The target is a protein-tyrosine phosphatase family protein from Lacticaseibacillus.

Target sequence: MQTHVYSLDLRSYKLFTPVHRLTDVIIIRGGFDTPADNDEITVDRQYTRTLRVNADDLSQSIPGQPAALLTAEGATRIVKFIEQAVADSHDLVVHCFAGASRTGAVVQLTMFNYHLPLTHVQLWRALRATKSKVEEVTTKADFERLYQPNPLWTRLLQQAYAKYHDEA

Starting minibinder: MSLAELRRRGADVRIVFERRGRRYRIDIYRVKEPGEPVQYLLFVYELDPRTGEPRPIHAAQSTNPAYINLLVRLFREDYL

Here is the predicted structure of the unmutated complex.
């Protein structure tokens, strides 16, 4: 069974139920994150494996601004986590705040390097119901319309991907 | 460019708002370096209710102003 990837913003993640029982999640927060609220803790328990990444949506240091940039080690942890999900045929959920920049860079890797199917999911509550907009991302044009990959994340993830596969 | 230099220049957009009894500030800077596309920097702070001291809670960077506007809406409408 092939791994299926789902991208979400934070609001959608809090409302999302994994499609496949064996689903792993990459949880992206900034370096200044507050503790997860109770809704997040309950949702997190639905997942078989969890990777937490604390790195800001920045592409460079800004002197005088405390910030956590994604590191090469962080990118390596992301690649290894994806490799495990693929090897075990687990689905993969990826989310950050807006679901477009840091998440965009991760799902750029899964779609174009791993050739995995990708679904963009938006969920929200209206009139006591959960509404959804669900879209399969099948072309480069679809991807470019929905995502704004963070360029530092793209570079570090590509480098980690290349290193992982060259050292095999 | 350093944050100190940006602060001396002043934010191009500054939004102060209240959500669920807590006060926040969003600063947006438009930065153009020679030979580079325009960059938008967005910083979000929670303001101490007693002192007004800003505590950083989010930072983002993009060349796409529509994405920056999306972030502003997400913070103001439903996220913190």

All structures and binding effects here are model predictions, and experiments might show something different.

In the first round, the predicted affinity conferred by A60G trailed far behind that of the starting design. The binder's Ala60, in strand 4, had rested against the target's Asp57, and with glycine the model could not place the binder reliably. Glycine removes the methyl group and makes a strand more flexible, and either could have spoiled a close fit. The starting design remained the current lead.

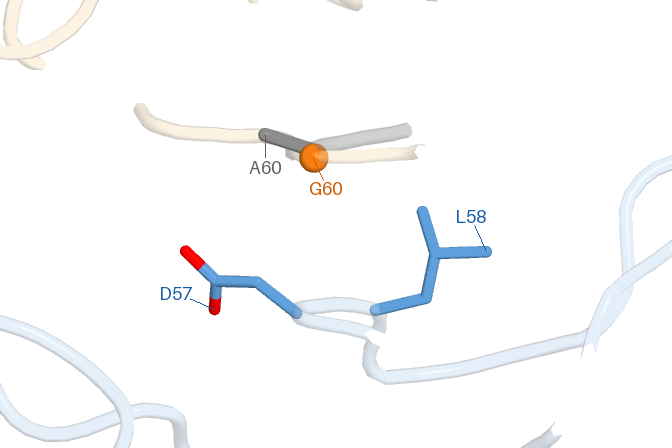
A60G beside the target's Asp57 and Leu58, with the old side chain in gray, the new one in orange and target residues in blue. The close-ups each come from a single predicted structure, whose polar contacts are dashed; only those that persist from model to model count as bonds in the text.

When Y45Q was introduced, the model showed looser binding. Tyr45, in the binder's strand 3, had only grazed the target's Gln65, and glutamine made no consistent contact. Packing against the target's Gln148 also passed from the binder's Asn64 to its Tyr67. The ring may have supported the binder's own structure, since little direct contact was lost.

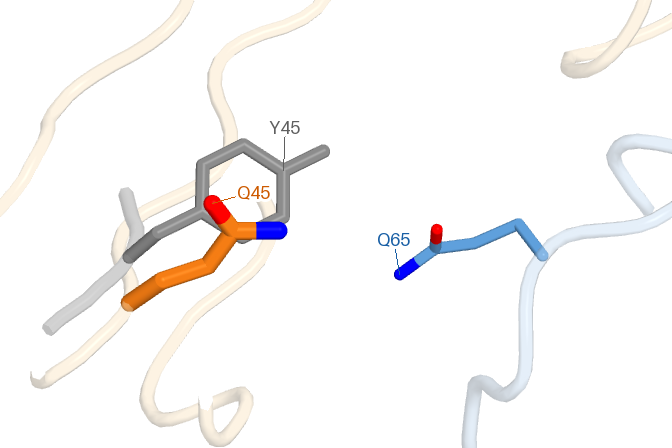
Y45Q near the target's Gln65.

With L3E, the binder was predicted to bind the target less readily. Leu3, in helix 1, had made a backbone hydrogen bond to the target's Pro63 and lain against its Gly64 and Gln65. Glutamate kept the bond and the Gly64 contact but lost Gln65, perhaps because it fitted this uncharged loop less well than leucine.

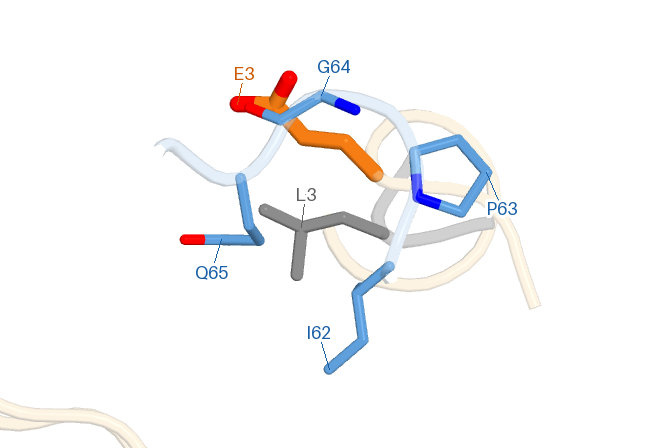
L3E against the target loop from Ile62 to Gln65.

Introduced into strand 4, Q61F gave a computed affinity that was severely compromised. Gln61 had paired its backbone with the target's Asp57, touched its Leu58 and hydrogen-bonded to the backbone of its Ser59. With phenylalanine, no dependable binding mode emerged. The ring cannot replace an amide's hydrogen bonding and may also have been too bulky.

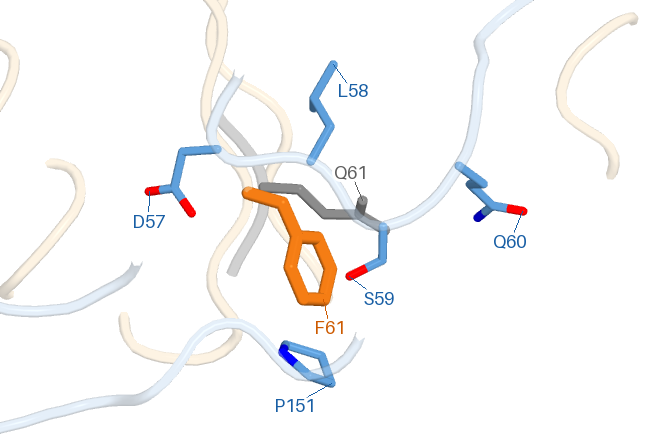
Q61F among the target's Asp57, Leu58, Ser59, Gln60 and Pro151.

The next replacement was S2L, and the modelled hold on the target was looser. Ser2, just ahead of helix 1, had sat against the target's Pro63, whereas leucine found no lasting partner. The binder's Leu3 now leaned on that proline but lost its backbone bond to it. New contacts from the binder's Tyr45 and Tyr67 apparently did not compensate.

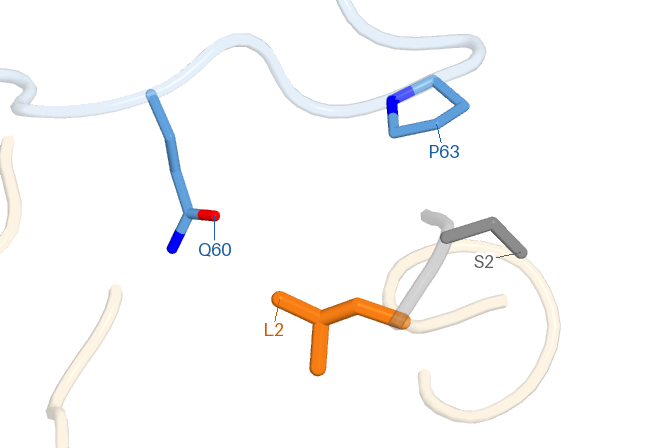
S2L near the target's Gln60 and Pro63.

Carrying Y67F, the design was expected to be a much weaker binder than the current lead. Tyr67, in helix 2, had hydrogen-bonded to the target's Asp57 while nestling against its Ala98 and Ser101. Phenylalanine left the binder's placement uncertain. Only the hydroxyl was removed, which suggests that its bond to the aspartate was an important anchor.

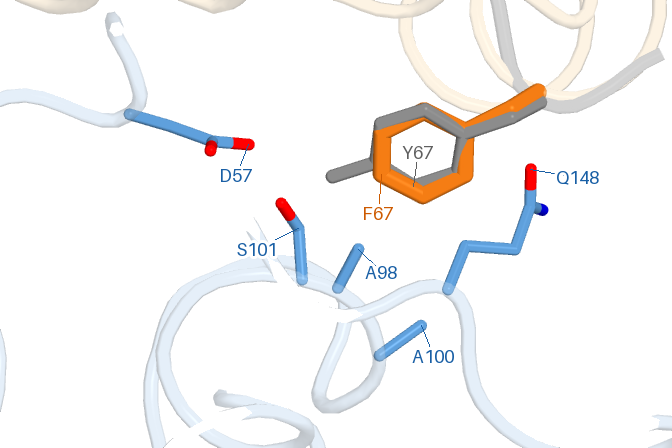
Y67F with the target's Asp57, Ala98, Ala100, Ser101 and Gln148.

The modelled affinity conferred by A59K fell short of the current lead's. Ala59, in strand 4, had touched the target's Leu58. Lysine kept that contact, reached the target's Asp56 and hydrogen-bonded to the backbone of its Pro66. These gains do not explain the decline, though partly burying a charge could have cost more than they returned.

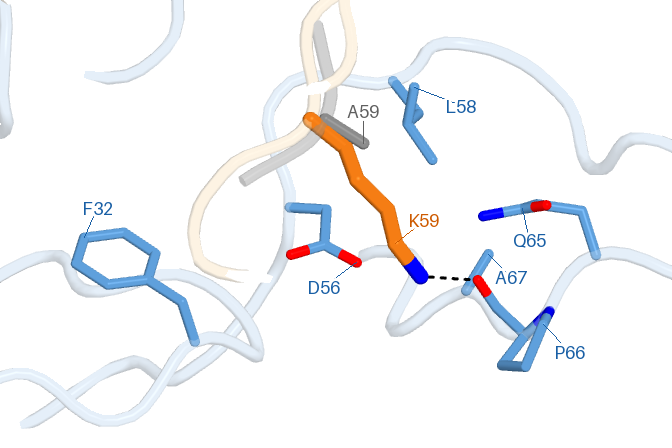
A59K among the target's Phe32, Asp56, Leu58, Gln65, Pro66 and Ala67.

Introducing Y79Q led to far looser predicted binding. Tyr79, in the binder's C-terminal loop, had covered the target's Leu10 and Phe97. With glutamine the binder docked differently, and the new residue merely brushed the target's Pro63. The aromatic ring had probably helped fix the original orientation through those hydrophobic contacts.

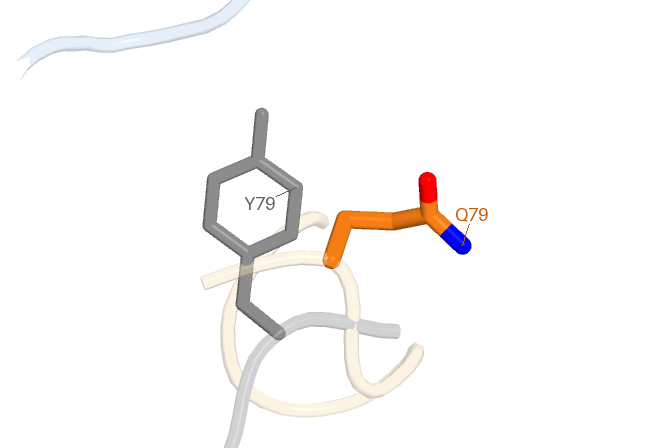
Y79Q with the old binder laid onto the new pose, where no target residue is close enough to be drawn.

With L71F, the binder was computed to bind much less readily. Both leucine and phenylalanine at this helix 2 position contacted the target's Phe97, so the contacts offer no explanation. The larger, stiffer ring may have crowded its neighbors.

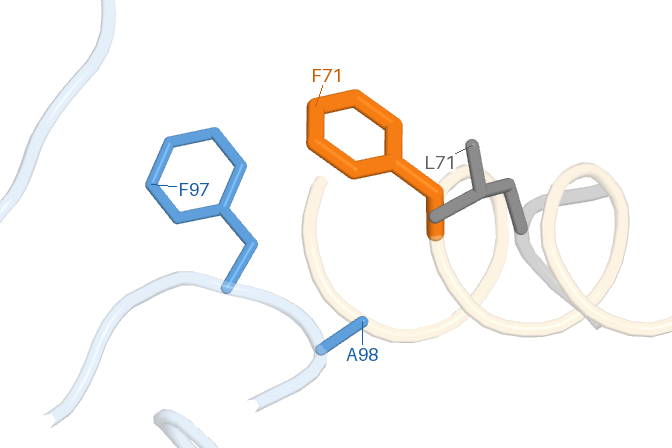
L71F beside the target's Phe97 and Ala98.

Placed in strand 4, A59G gave a sharply reduced predicted affinity. Glycine gave up alanine's contact with the target's Leu58 and formed a backbone hydrogen bond with its Asp57. The binder's Phe43 reached that leucine instead, and its Tyr29 and Tyr45 bonded to the target's Gln65, but its Leu3 lost hold of the Pro63 to Gln65 stretch. Removing the side chain may have left a gap and loosened the strand.

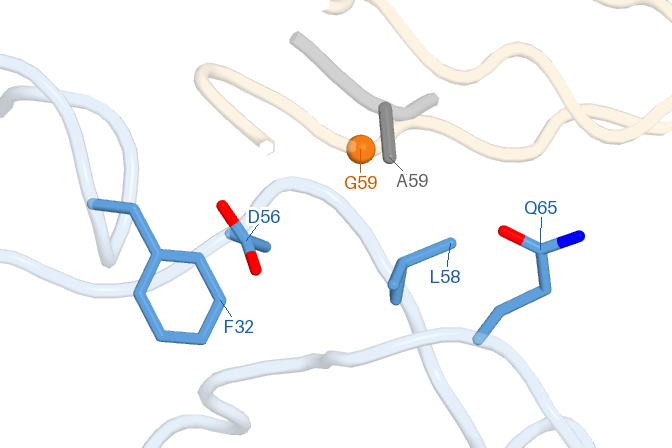
A59G near the target's Phe32, Asp56, Leu58 and Gln65.

The following round brought L3I, and the computed hold on the target loosened. Isoleucine kept leucine's backbone bond to the target's Pro63 and its contacts with Gly64 and Gln65, leaving no obvious cause. Like glutamate, it may have fitted less well than leucine, and its beta branching is also less comfortable in a helix.

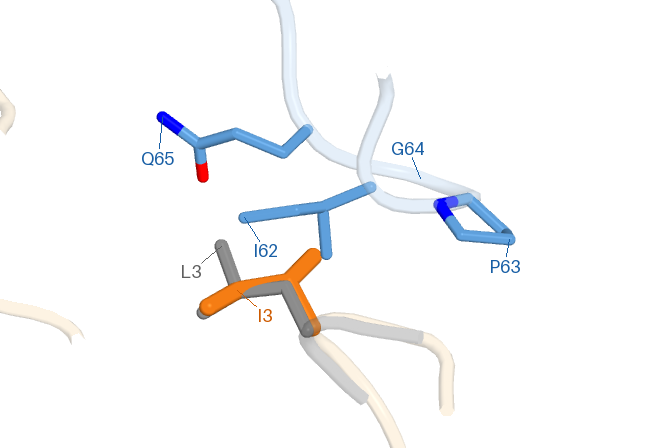
L3I alongside the target's Ile62, Pro63, Gly64 and Gln65.

Carrying I57Q, the design was predicted to be a far weaker binder than the current lead. Ile57, in strand 4, had only skimmed the target's Phe32, yet glutamine left the model unsure where the binder sat. So light a contact hardly accounts for that. Beta-branched residues favor strands, so the loss may have been in the binder's own shape.

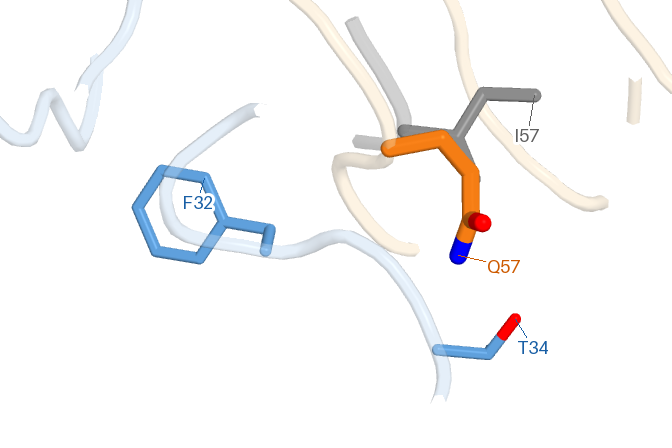
I57Q near the target's Phe32 and Thr34.

The predicted affinity conferred by H58F exceeded that of the current lead. At this strand 4 position, both rings lay against the target's Phe97, but the less polar phenylalanine was plausibly the better partner. The binder's Ala59 also gained a backbone bond to the target's Asp57, and its Tyr45 a hydrogen bond to Gln65. Its Leu3 traded its earlier loop contacts for packing against the target's Pro63. The H58F design became the current lead.

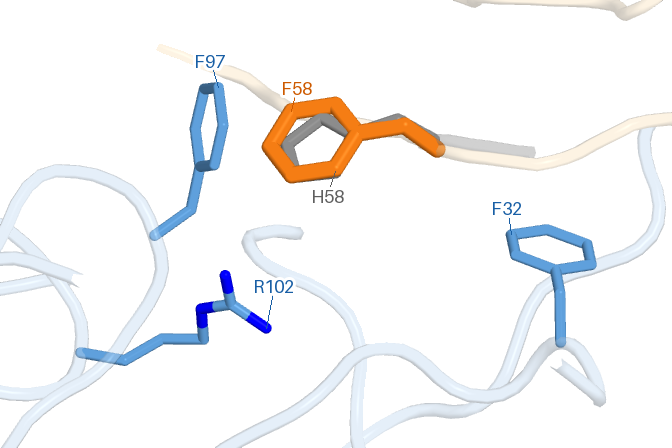
H58F with the target's Phe32, Phe97 and Arg102.

When A59Q was added, the model showed much tighter binding. Alanine's backbone bond to the target's Asp57 disappeared, but glutamine touched the target's Phe32, Asp56 and Leu58 and hydrogen-bonded to Asp56, Gln65 and the Pro66 backbone. The binder's Leu3 recovered its backbone bond to the target's Pro63, while its Leu41 and Phe43 left the target's Ile62.

A neutral amide can both donate and accept hydrogen bonds, which may explain why it suited this pocket better than lysine or glycine, although those were tested without H58F. The H58F/A59Q design became the current lead.

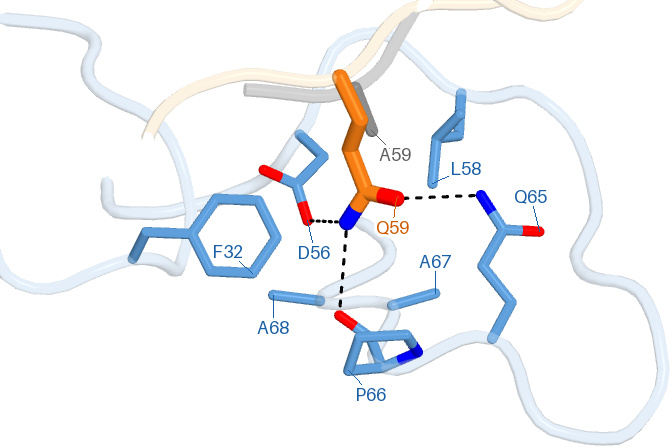
A59Q among the target's Phe32, Asp56, Leu58 and Gln65 to Ala68.

With I57T, the binder was expected to bind about as before. Threonine, like isoleucine, only grazed the target's Phe32 and Thr34, and the binder's Asn64 gained packing against the target's Gln148. Threonine is polar but beta-branched, so shape may have mattered more here than hydrophobicity, though glutamine was tried on an earlier lead. The replacement was not kept.

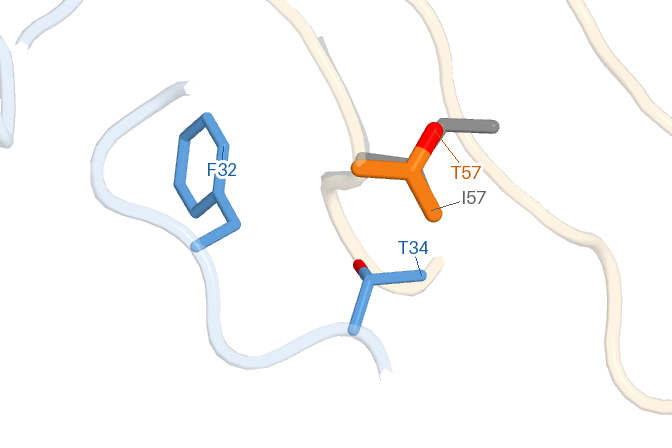
I57T near the target's Phe32 and Thr34.

Introduced into the current lead, A60L gave a badly compromised modelled affinity. Alanine's contact with the target's Asp57 gave way to a complex with no trustworthy arrangement. Given the glycine result, this spot seemed to need a side chain but to have room for only a small one.

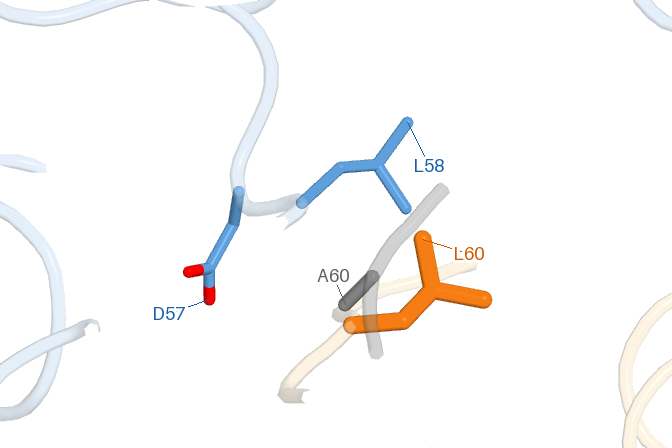
A60L beside the target's Asp57 and Leu58.

The replacement in the next round was L6M, and the predicted hold was looser. Either residue at this helix 1 position made only marginal contact with the target's Ile62. The binder's Leu3 shifted from that isoleucine to the target's Gln65, while its Leu41 and Phe43 returned to the isoleucine. These exchanges do not clearly explain the loss, but flexible methionine may have braced the helix less well.

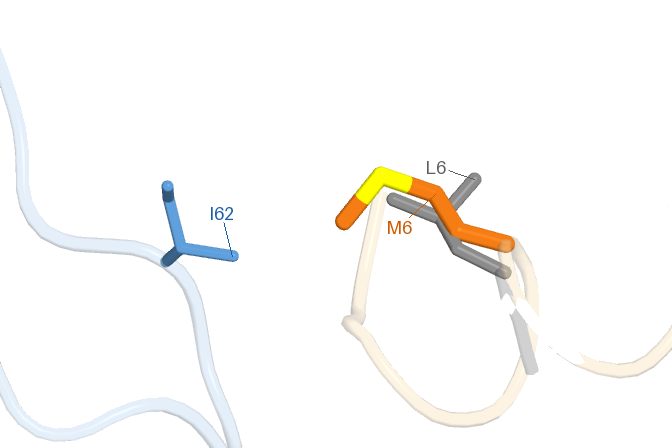
L6M near the target's Ile62.

The best design overall was H58F/A59Q, with a confidently modelled interface and predicted binding far better than at the start.

Final sequence: MSLAELRRRGADVRIVFERRGRRYRIDIYRVKEPGEPVQYLLFVYELDPRTGEPRPIFQAQSTNPAYINLLVRLFREDYL

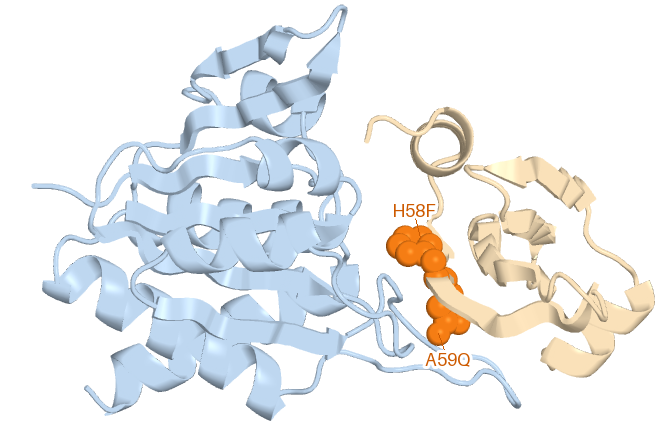
The final complex, with the target in pale blue, the binder in pale orange and the replaced side chains, Phe58 and Gln59, as orange spheres.

For this target, the predictions favored a binder whose strand 4 ran along the target's Asp56 to Gln60 loop. That strand did best with a small alanine at position 60, a glutamine at 61 bonding to the loop's backbone, and a neutral glutamine at 59 bridging the target's Asp56, Gln65 and Pro66. Binder position 57 accepted either beta-branched residue tried.

They also favored hydrophobic cover for the target's Phe97, supplied by the binder's Phe58, Leu71, Leu74 and Phe75, and a tyrosine at 67 to hydrogen-bond to the target's Asp57. At the edges, the binder's Ser2 and Leu3 held the target's Pro63 loop, its Asn64 bonded to the target's Gln148, and its Tyr79 and Leu80 ended up against the target's Arg11 and Lys14. The model disfavored glycine at binder positions 59 and 60, extra bulk at 2, 60, 61 and 71, the charges tried at 3 and 59, and giving up Leu3, Leu6 or the tyrosines at 45, 67 and 79.